Target, an extensin-like C-terminal domain-containing protein from the Telluria group: MPQPSAACKRALADATALCPNRNREADGLMGDSAHQQRKSDHNDGNAFDLTHDPESGVDCNLFSKLALLDFRVSYVIWNRQIYNADLAAKGWRPYTGKNGHTHHMHVSVRADLRDIGSPWPWASLES

Starting design, a 64-residue minibinder: MNLNSDEIDDLMKFLKKRRSRVYRIIGKAYEKEGPTPRLIKLSAQVKEAMDEVFSYLEEKKRKQ

Folding the sequences together gives this model.
Amino acid sequence: MPQPSAACKRALADATALCPNRNREADGLMGDSAHQQRKSDHNDGNAFDLTHDPESGVDCNLFSKLALLDFRVSYVIWNRQIYNADLAAKGWRPYTGKNGHTHHMHVSVRADLRDIGSPWPWASLES
Amino acid sequence: MNLNSDEIDDLMKFLKKRRSRVYRIIGKAYEKEGPTPRLIKLSAQVKEAMDEVFSYLEEKKRKQ
């Protein structure tokens, strides 16, 4: 069985290191598996959900932009919008899925880069 | 003469392998030096250029 990717595990670990008291209730490591896609997303292990908690310092309005700077990211869903890096000219577009992603952001990583556990851009934010 | 859809697909497959190799090299640099502001900025610029190339090619393919 596949495991959560090193890239995705590092993304959440870096957020916790920056903001140790952050809310994790909407976190996920197997895509949006907590919501209904467990079987398919668990098999991939190539996505993470990061809880939106601006009071602790994890503001997904900022973190979604930072995620798009990372070379591993294929797409981000946040606040009723989706950004697909392979369609960068289209920018953010409305996301019509049932879950509006207003309490967390979803980030998918490219499968061929999933094993790269390098720091994410928010690791360099100073506390 | 413009590239046809099959030629664009072949070019994208070729470039995707090169992109993966470049990004793996960048990942090694992150592990060696850590996430310095300079390395983060440079890697983001490389990613943005790559994304624009693929977005351009996808658009050209769609218009075929």

The site is mostly loops, offering hydrophobic target residues such as F71, L113 and I116 alongside charged D86, R110, D112 and D115. Two binder helices lie against it. All structures and binding changes here are computed, and none has been measured. The starting design is the first running best.

Q: If R19A and E31L were adopted, would they be worth keeping?

A: No, predicted binding declines. On helix 1, R19 forms a salt bridge with target D86, while E31 only grazes target G117 and S118. Losing the bridge is a plausible cause, but the mutations come together and the design cannot be placed reliably.

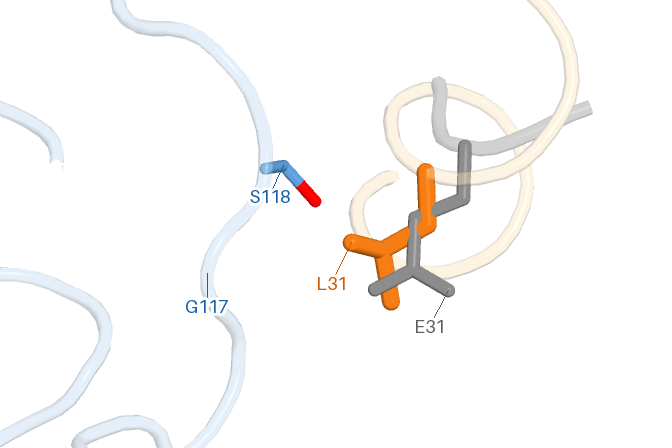
E31L near target G117 and S118, with the old side chain gray, the new one orange and target residues blue. Throughout, dashed lines are the polar contacts of just the one model drawn; the text goes by what most predictions agree on, which may be fewer bonds.

Q: Quick check on R19K: gain, loss, or wash?

A: A predicted loss. Lysine keeps the positive charge, yet no dependable binding arrangement emerges. Pairing with target D86 may need arginine's longer reach and broad charged group.

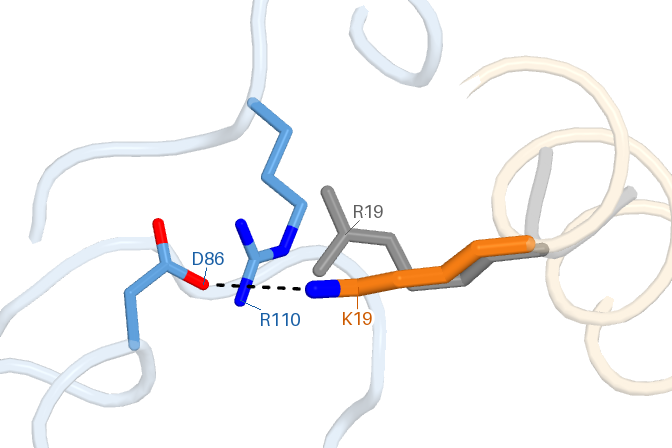
R19K with target D86 and R110.

Q: Is D51I a stronger or weaker binder than the running best?

A: Weaker, by prediction. D51 on helix 2 rests against target A85 and forms a salt bridge with target R110. Isoleucine cannot pair with that charge, a likely cost, though its own placement is uncertain.

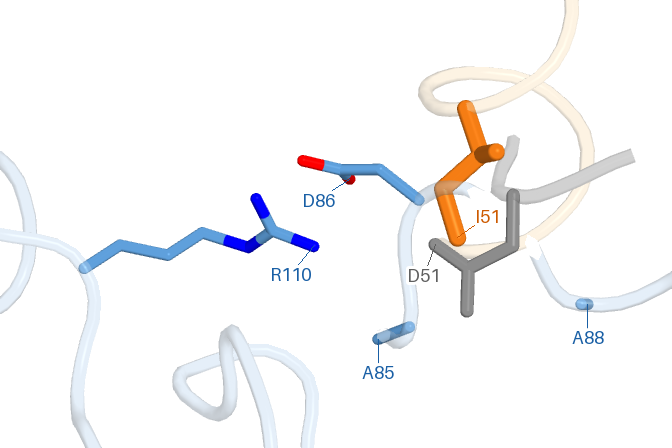
D51I with target A85, D86, A88 and R110.

Q: Compared with the running best, do Y23L, D51E and F54L improve binding?

A: No, computed binding declines, and the fit is unresolved. The design gives up Y23's ring against target F71 and L113, lengthens the acid facing target R110, and shrinks a residue that skims target D86. Their effects cannot be separated.

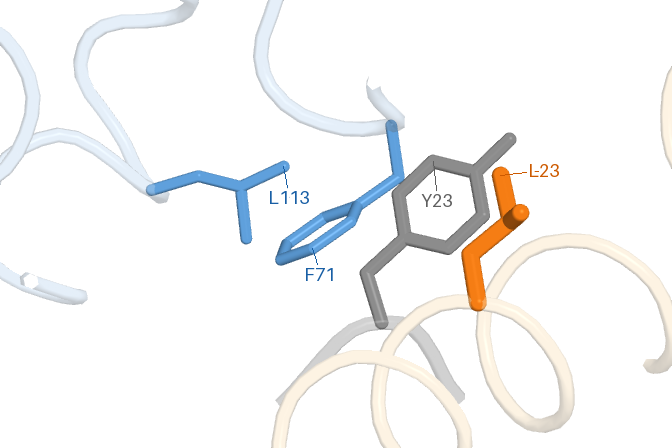
Y23L with target F71 and L113.

Q: Is S20D with E31K likely to harm binding?

A: Yes, harm is predicted. S20 on helix 1 hydrogen-bonds to target D112, which an aspartate might repel. E31K reverses a charge near target G117, and without a trustworthy complex neither mutation can take the blame.

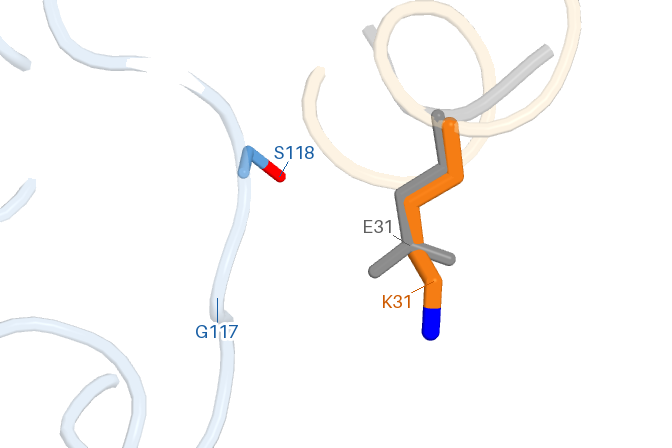
E31K laid onto the earlier pose, near target G117 and S118.

Q: Would Y23I, E31K and P35A be worth keeping?

A: No, modelled binding declines. Besides the charge reversal, the design removes the ring touching target F71 and L113 and the loop proline touching target P119. Poorer packing is plausible, but the new contacts are unknown.

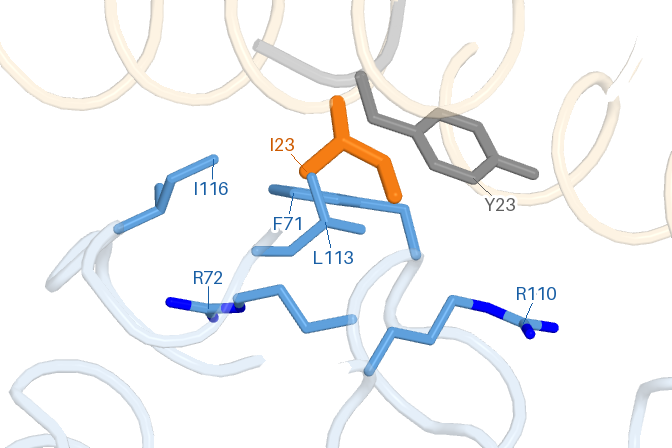
Y23I laid onto the earlier pose, with target F71 and L113 among its neighbours.

Q: G27M: gain, loss, or wash?

A: A computed loss, with no clear placement. The backbone of G27 on helix 1 hydrogen-bonds to target S118, and a long methionine may obstruct that close approach.

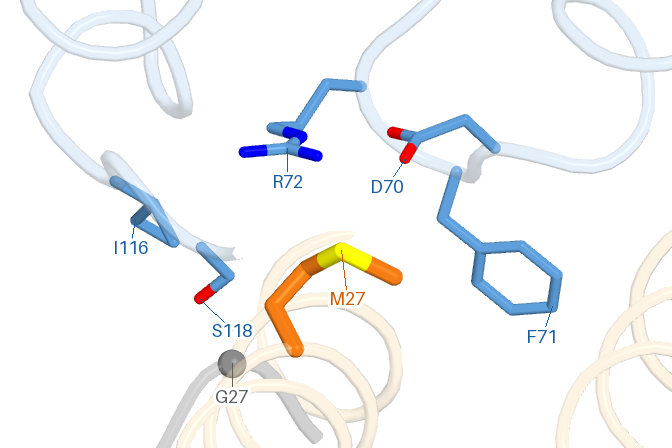
G27M with target F71, I116 and S118.

Q: Is Y30M stronger or weaker than the running best?

A: It is predicted to be far stronger and becomes the running best. Y30 on helix 1 lies against target F71, S118 and P119, whereas M30 keeps only S118. Binder R24 now meets target L113, binder K28 meets target I116, and binder E31 hydrogen-bonds to the target's G117 backbone, although some other contacts go. The slimmer, flexible side chain may let the helix settle better.

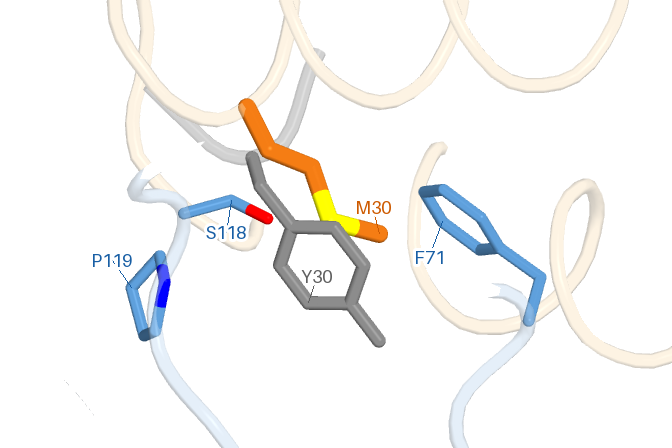
Y30M with target F71, S118 and P119.

Q: Does S43W improve on the running best?

A: No, predicted binding falls sharply. Small S43 on helix 2 already touches target F71, so tryptophan probably lacks room. The design finds no convincing seat on the target.

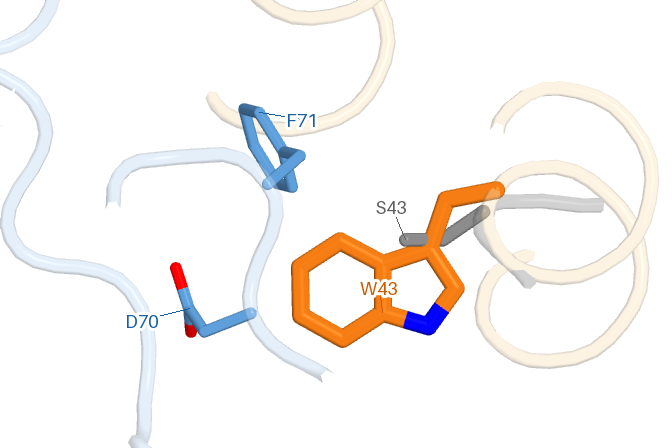
S43W with target D70 and F71.

Q: Is R24H likely to be harmful?

A: No, it is predicted to be neutral, and R24 stays. Histidine on helix 1 keeps the hydrogen bond to the target's D112 backbone and the contact with L113. It loses the salt bridge to target D115 but touches target I116, which binder K28 releases. These changes may roughly cancel.

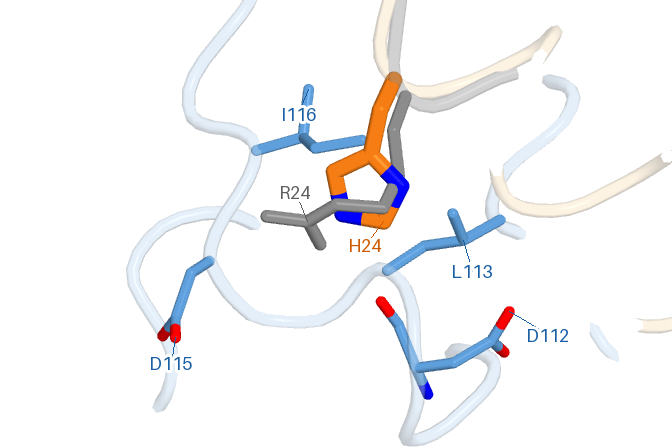
R24H with target D112, L113, D115 and I116.

Q: If S20I were adopted, would it be worth keeping?

A: No, expected binding declines. Isoleucine trades serine's hydrogen bond to target D112 for packing against D112 and L113, and helix 2 loses contacts with target L87 and A89. A hydroxyl probably suits the acid better than a hydrocarbon does.

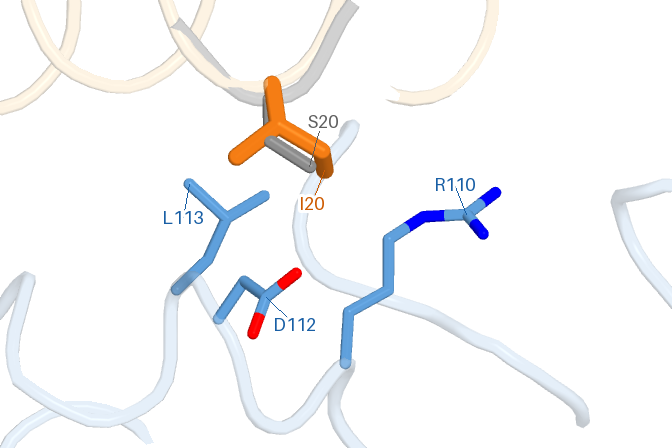
S20I with target R110, D112 and L113.

Q: Quick check on E31K with E58A: gain, loss, or wash?

A: A large predicted loss. K31 forms a salt bridge with target D115, but the hydrogen bond to target G117 goes, and binder R24 switches its bridge from target D115 to D112. On helix 2, A58 loses glutamate's packing against target L87. Either mutation could be responsible.

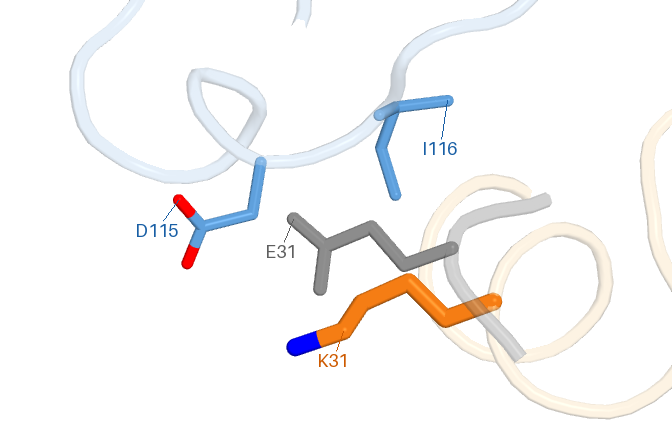
E31K with target D115 and I116, the old binder laid onto the new pose.

Q: Is the design with E31K and A44E stronger or weaker than the running best?

A: Much weaker, as modelled. K31 stays against target G117 and S118 without the hydrogen bond, and binder K28 and M30 lose their packing. E44 on helix 2 brings a charge near hydrophobic target L69, which may add to the cost.

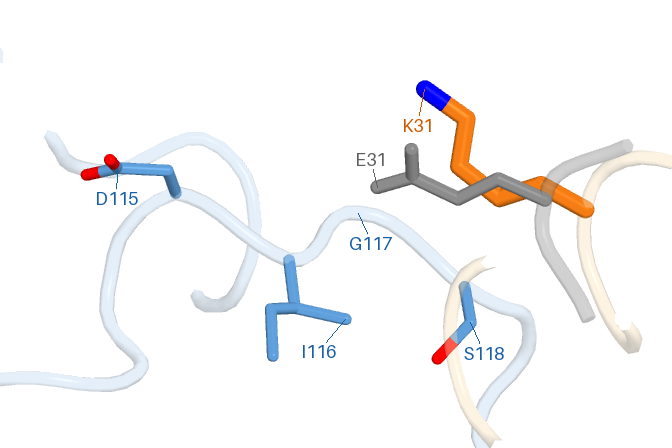
E31K with target D115, I116, G117 and S118.

Q: Compared with the running best, does R62K improve binding?

A: No, predicted binding is on a par, and the mutation is dropped. Either side chain, late in helix 2, holds a positive charge near target K90, so any repulsion presumably remains.

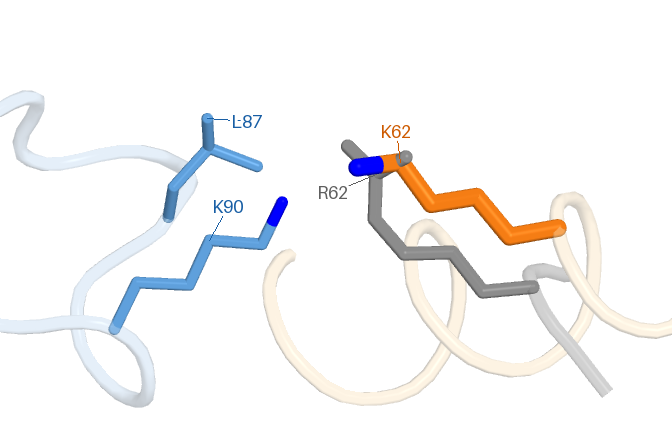
R62K with target L87 and K90.

Q: Is E31D likely to be harmful?

A: Yes, severe harm is predicted. Aspartate keeps the charge but may be too short to reach the target's G117 backbone as E31 does. The complex is too uncertain to confirm this.

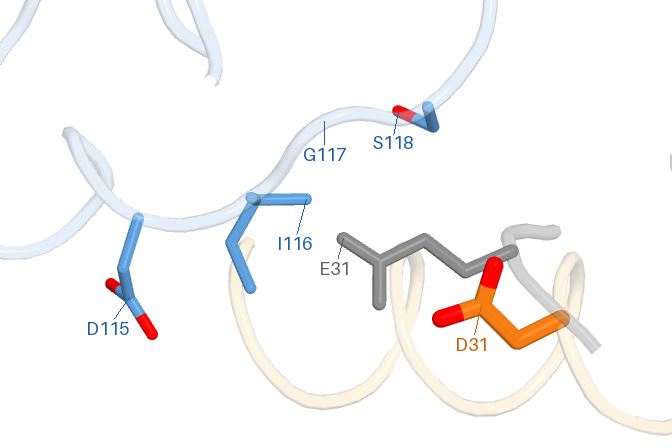
E31D laid onto the earlier pose, near target G117 and S118.

Q: Would G27D and R62E be worth keeping?

A: Yes, computed binding improves, and both join Y30M in the running best. D27 hydrogen-bonds to target S118, while E62 replaces a like-charge encounter with a salt bridge to target K90. Either could supply the gain, which comes even as binder E31 loses its hydrogen bond.

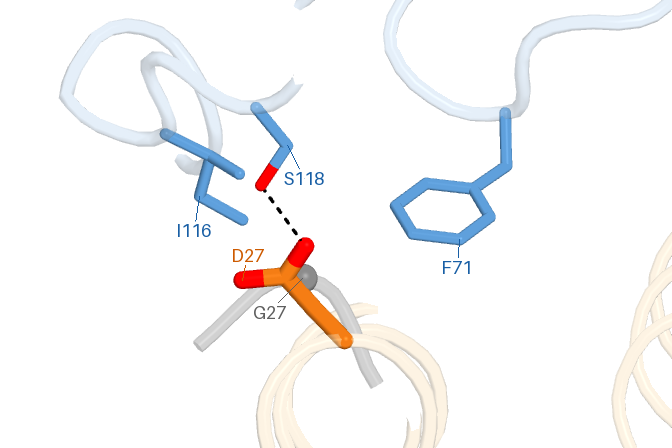
G27D with target F71, I116 and S118.

Q: K16I, Y23R and R24I together: gain, loss, or wash?

A: A large computed loss, with the binder shifting. On helix 1, R23 gains a salt bridge to target D70 but approaches positive target R72. I24 gives up arginine's bonds to target D112 and D115, while position 16 makes little contact either way. Repulsion and lost polar contacts may outweigh the new bridge.

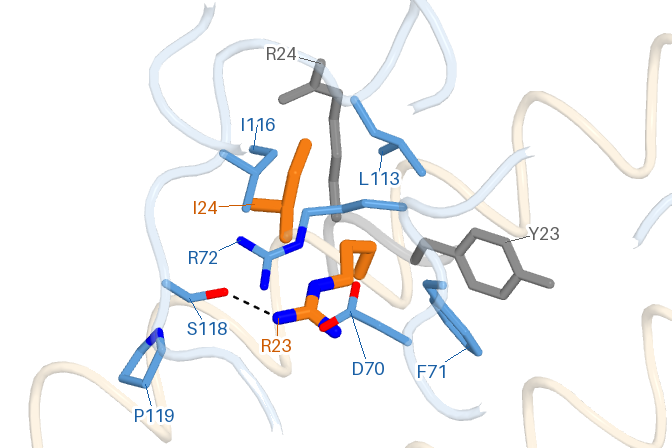
Y23R and R24I with target D70, F71, R72, L113 and I116.

Q: Is the design with D27A, E31K and S55I stronger or weaker than the running best?

A: Stronger, by prediction, and all three are kept. The binder shifts, with A27 giving up the hydrogen bond to target S118 and joining K31 against target I116. On helix 2, I55 exchanges hydrogen bonds to the target backbone for packing against target A88 and A89. Nonpolar contact may explain the gain, but no mutation is isolated, and E31K also appears in designs that fare worse.

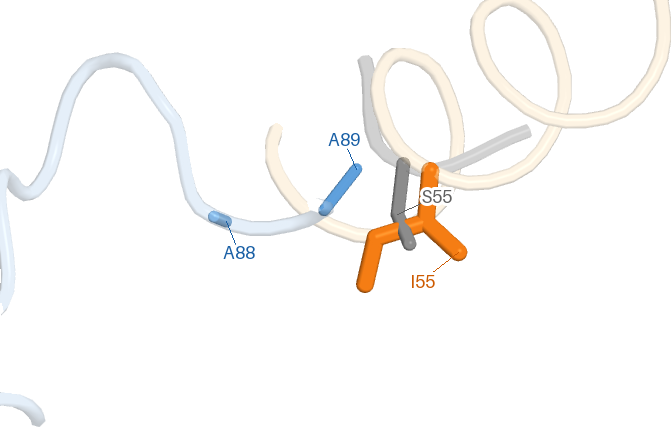
S55I with target A88 and A89, the old binder laid onto the new pose.

This design is the overall best, predicted to bind far better than the start, and carries G27A, Y30M, E31K, S55I and R62E: MNLNSDEIDDLMKFLKKRRSRVYRIIAKAMKKEGPTPRLIKLSAQVKEAMDEVFIYLEEKKEKQ

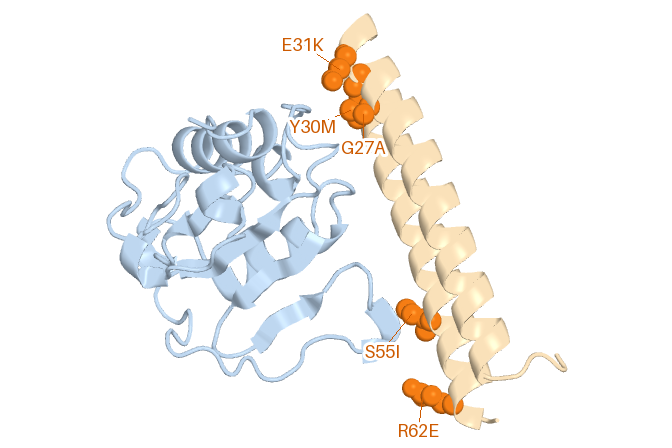
The final complex, with the target pale blue, the binder pale orange and side chains that differ from the start as orange spheres.

The predictions favor a binder that surrounds target F71 with Y23, I26, M30, S43 and K47. Methionine at binder position 30 is the only gain traced to a single mutation. Along helix 1, they favor arginine at 19 facing target D86, serine at 20, and arginine or histidine at 24 beside target D112. In combination, they favor A27 and K31 against target I116, with I55 against target A88 and A89. An acid at binder position 62 also accompanies a gain, though its bridge to target K90 is not among the final design's main contacts.

They disfavor bulk at binder positions 27 and 43, isoleucine at 20 or 51, lysine at 19 and aspartate at 31. Every design replacing Y23 also fares worse, though always alongside other mutations.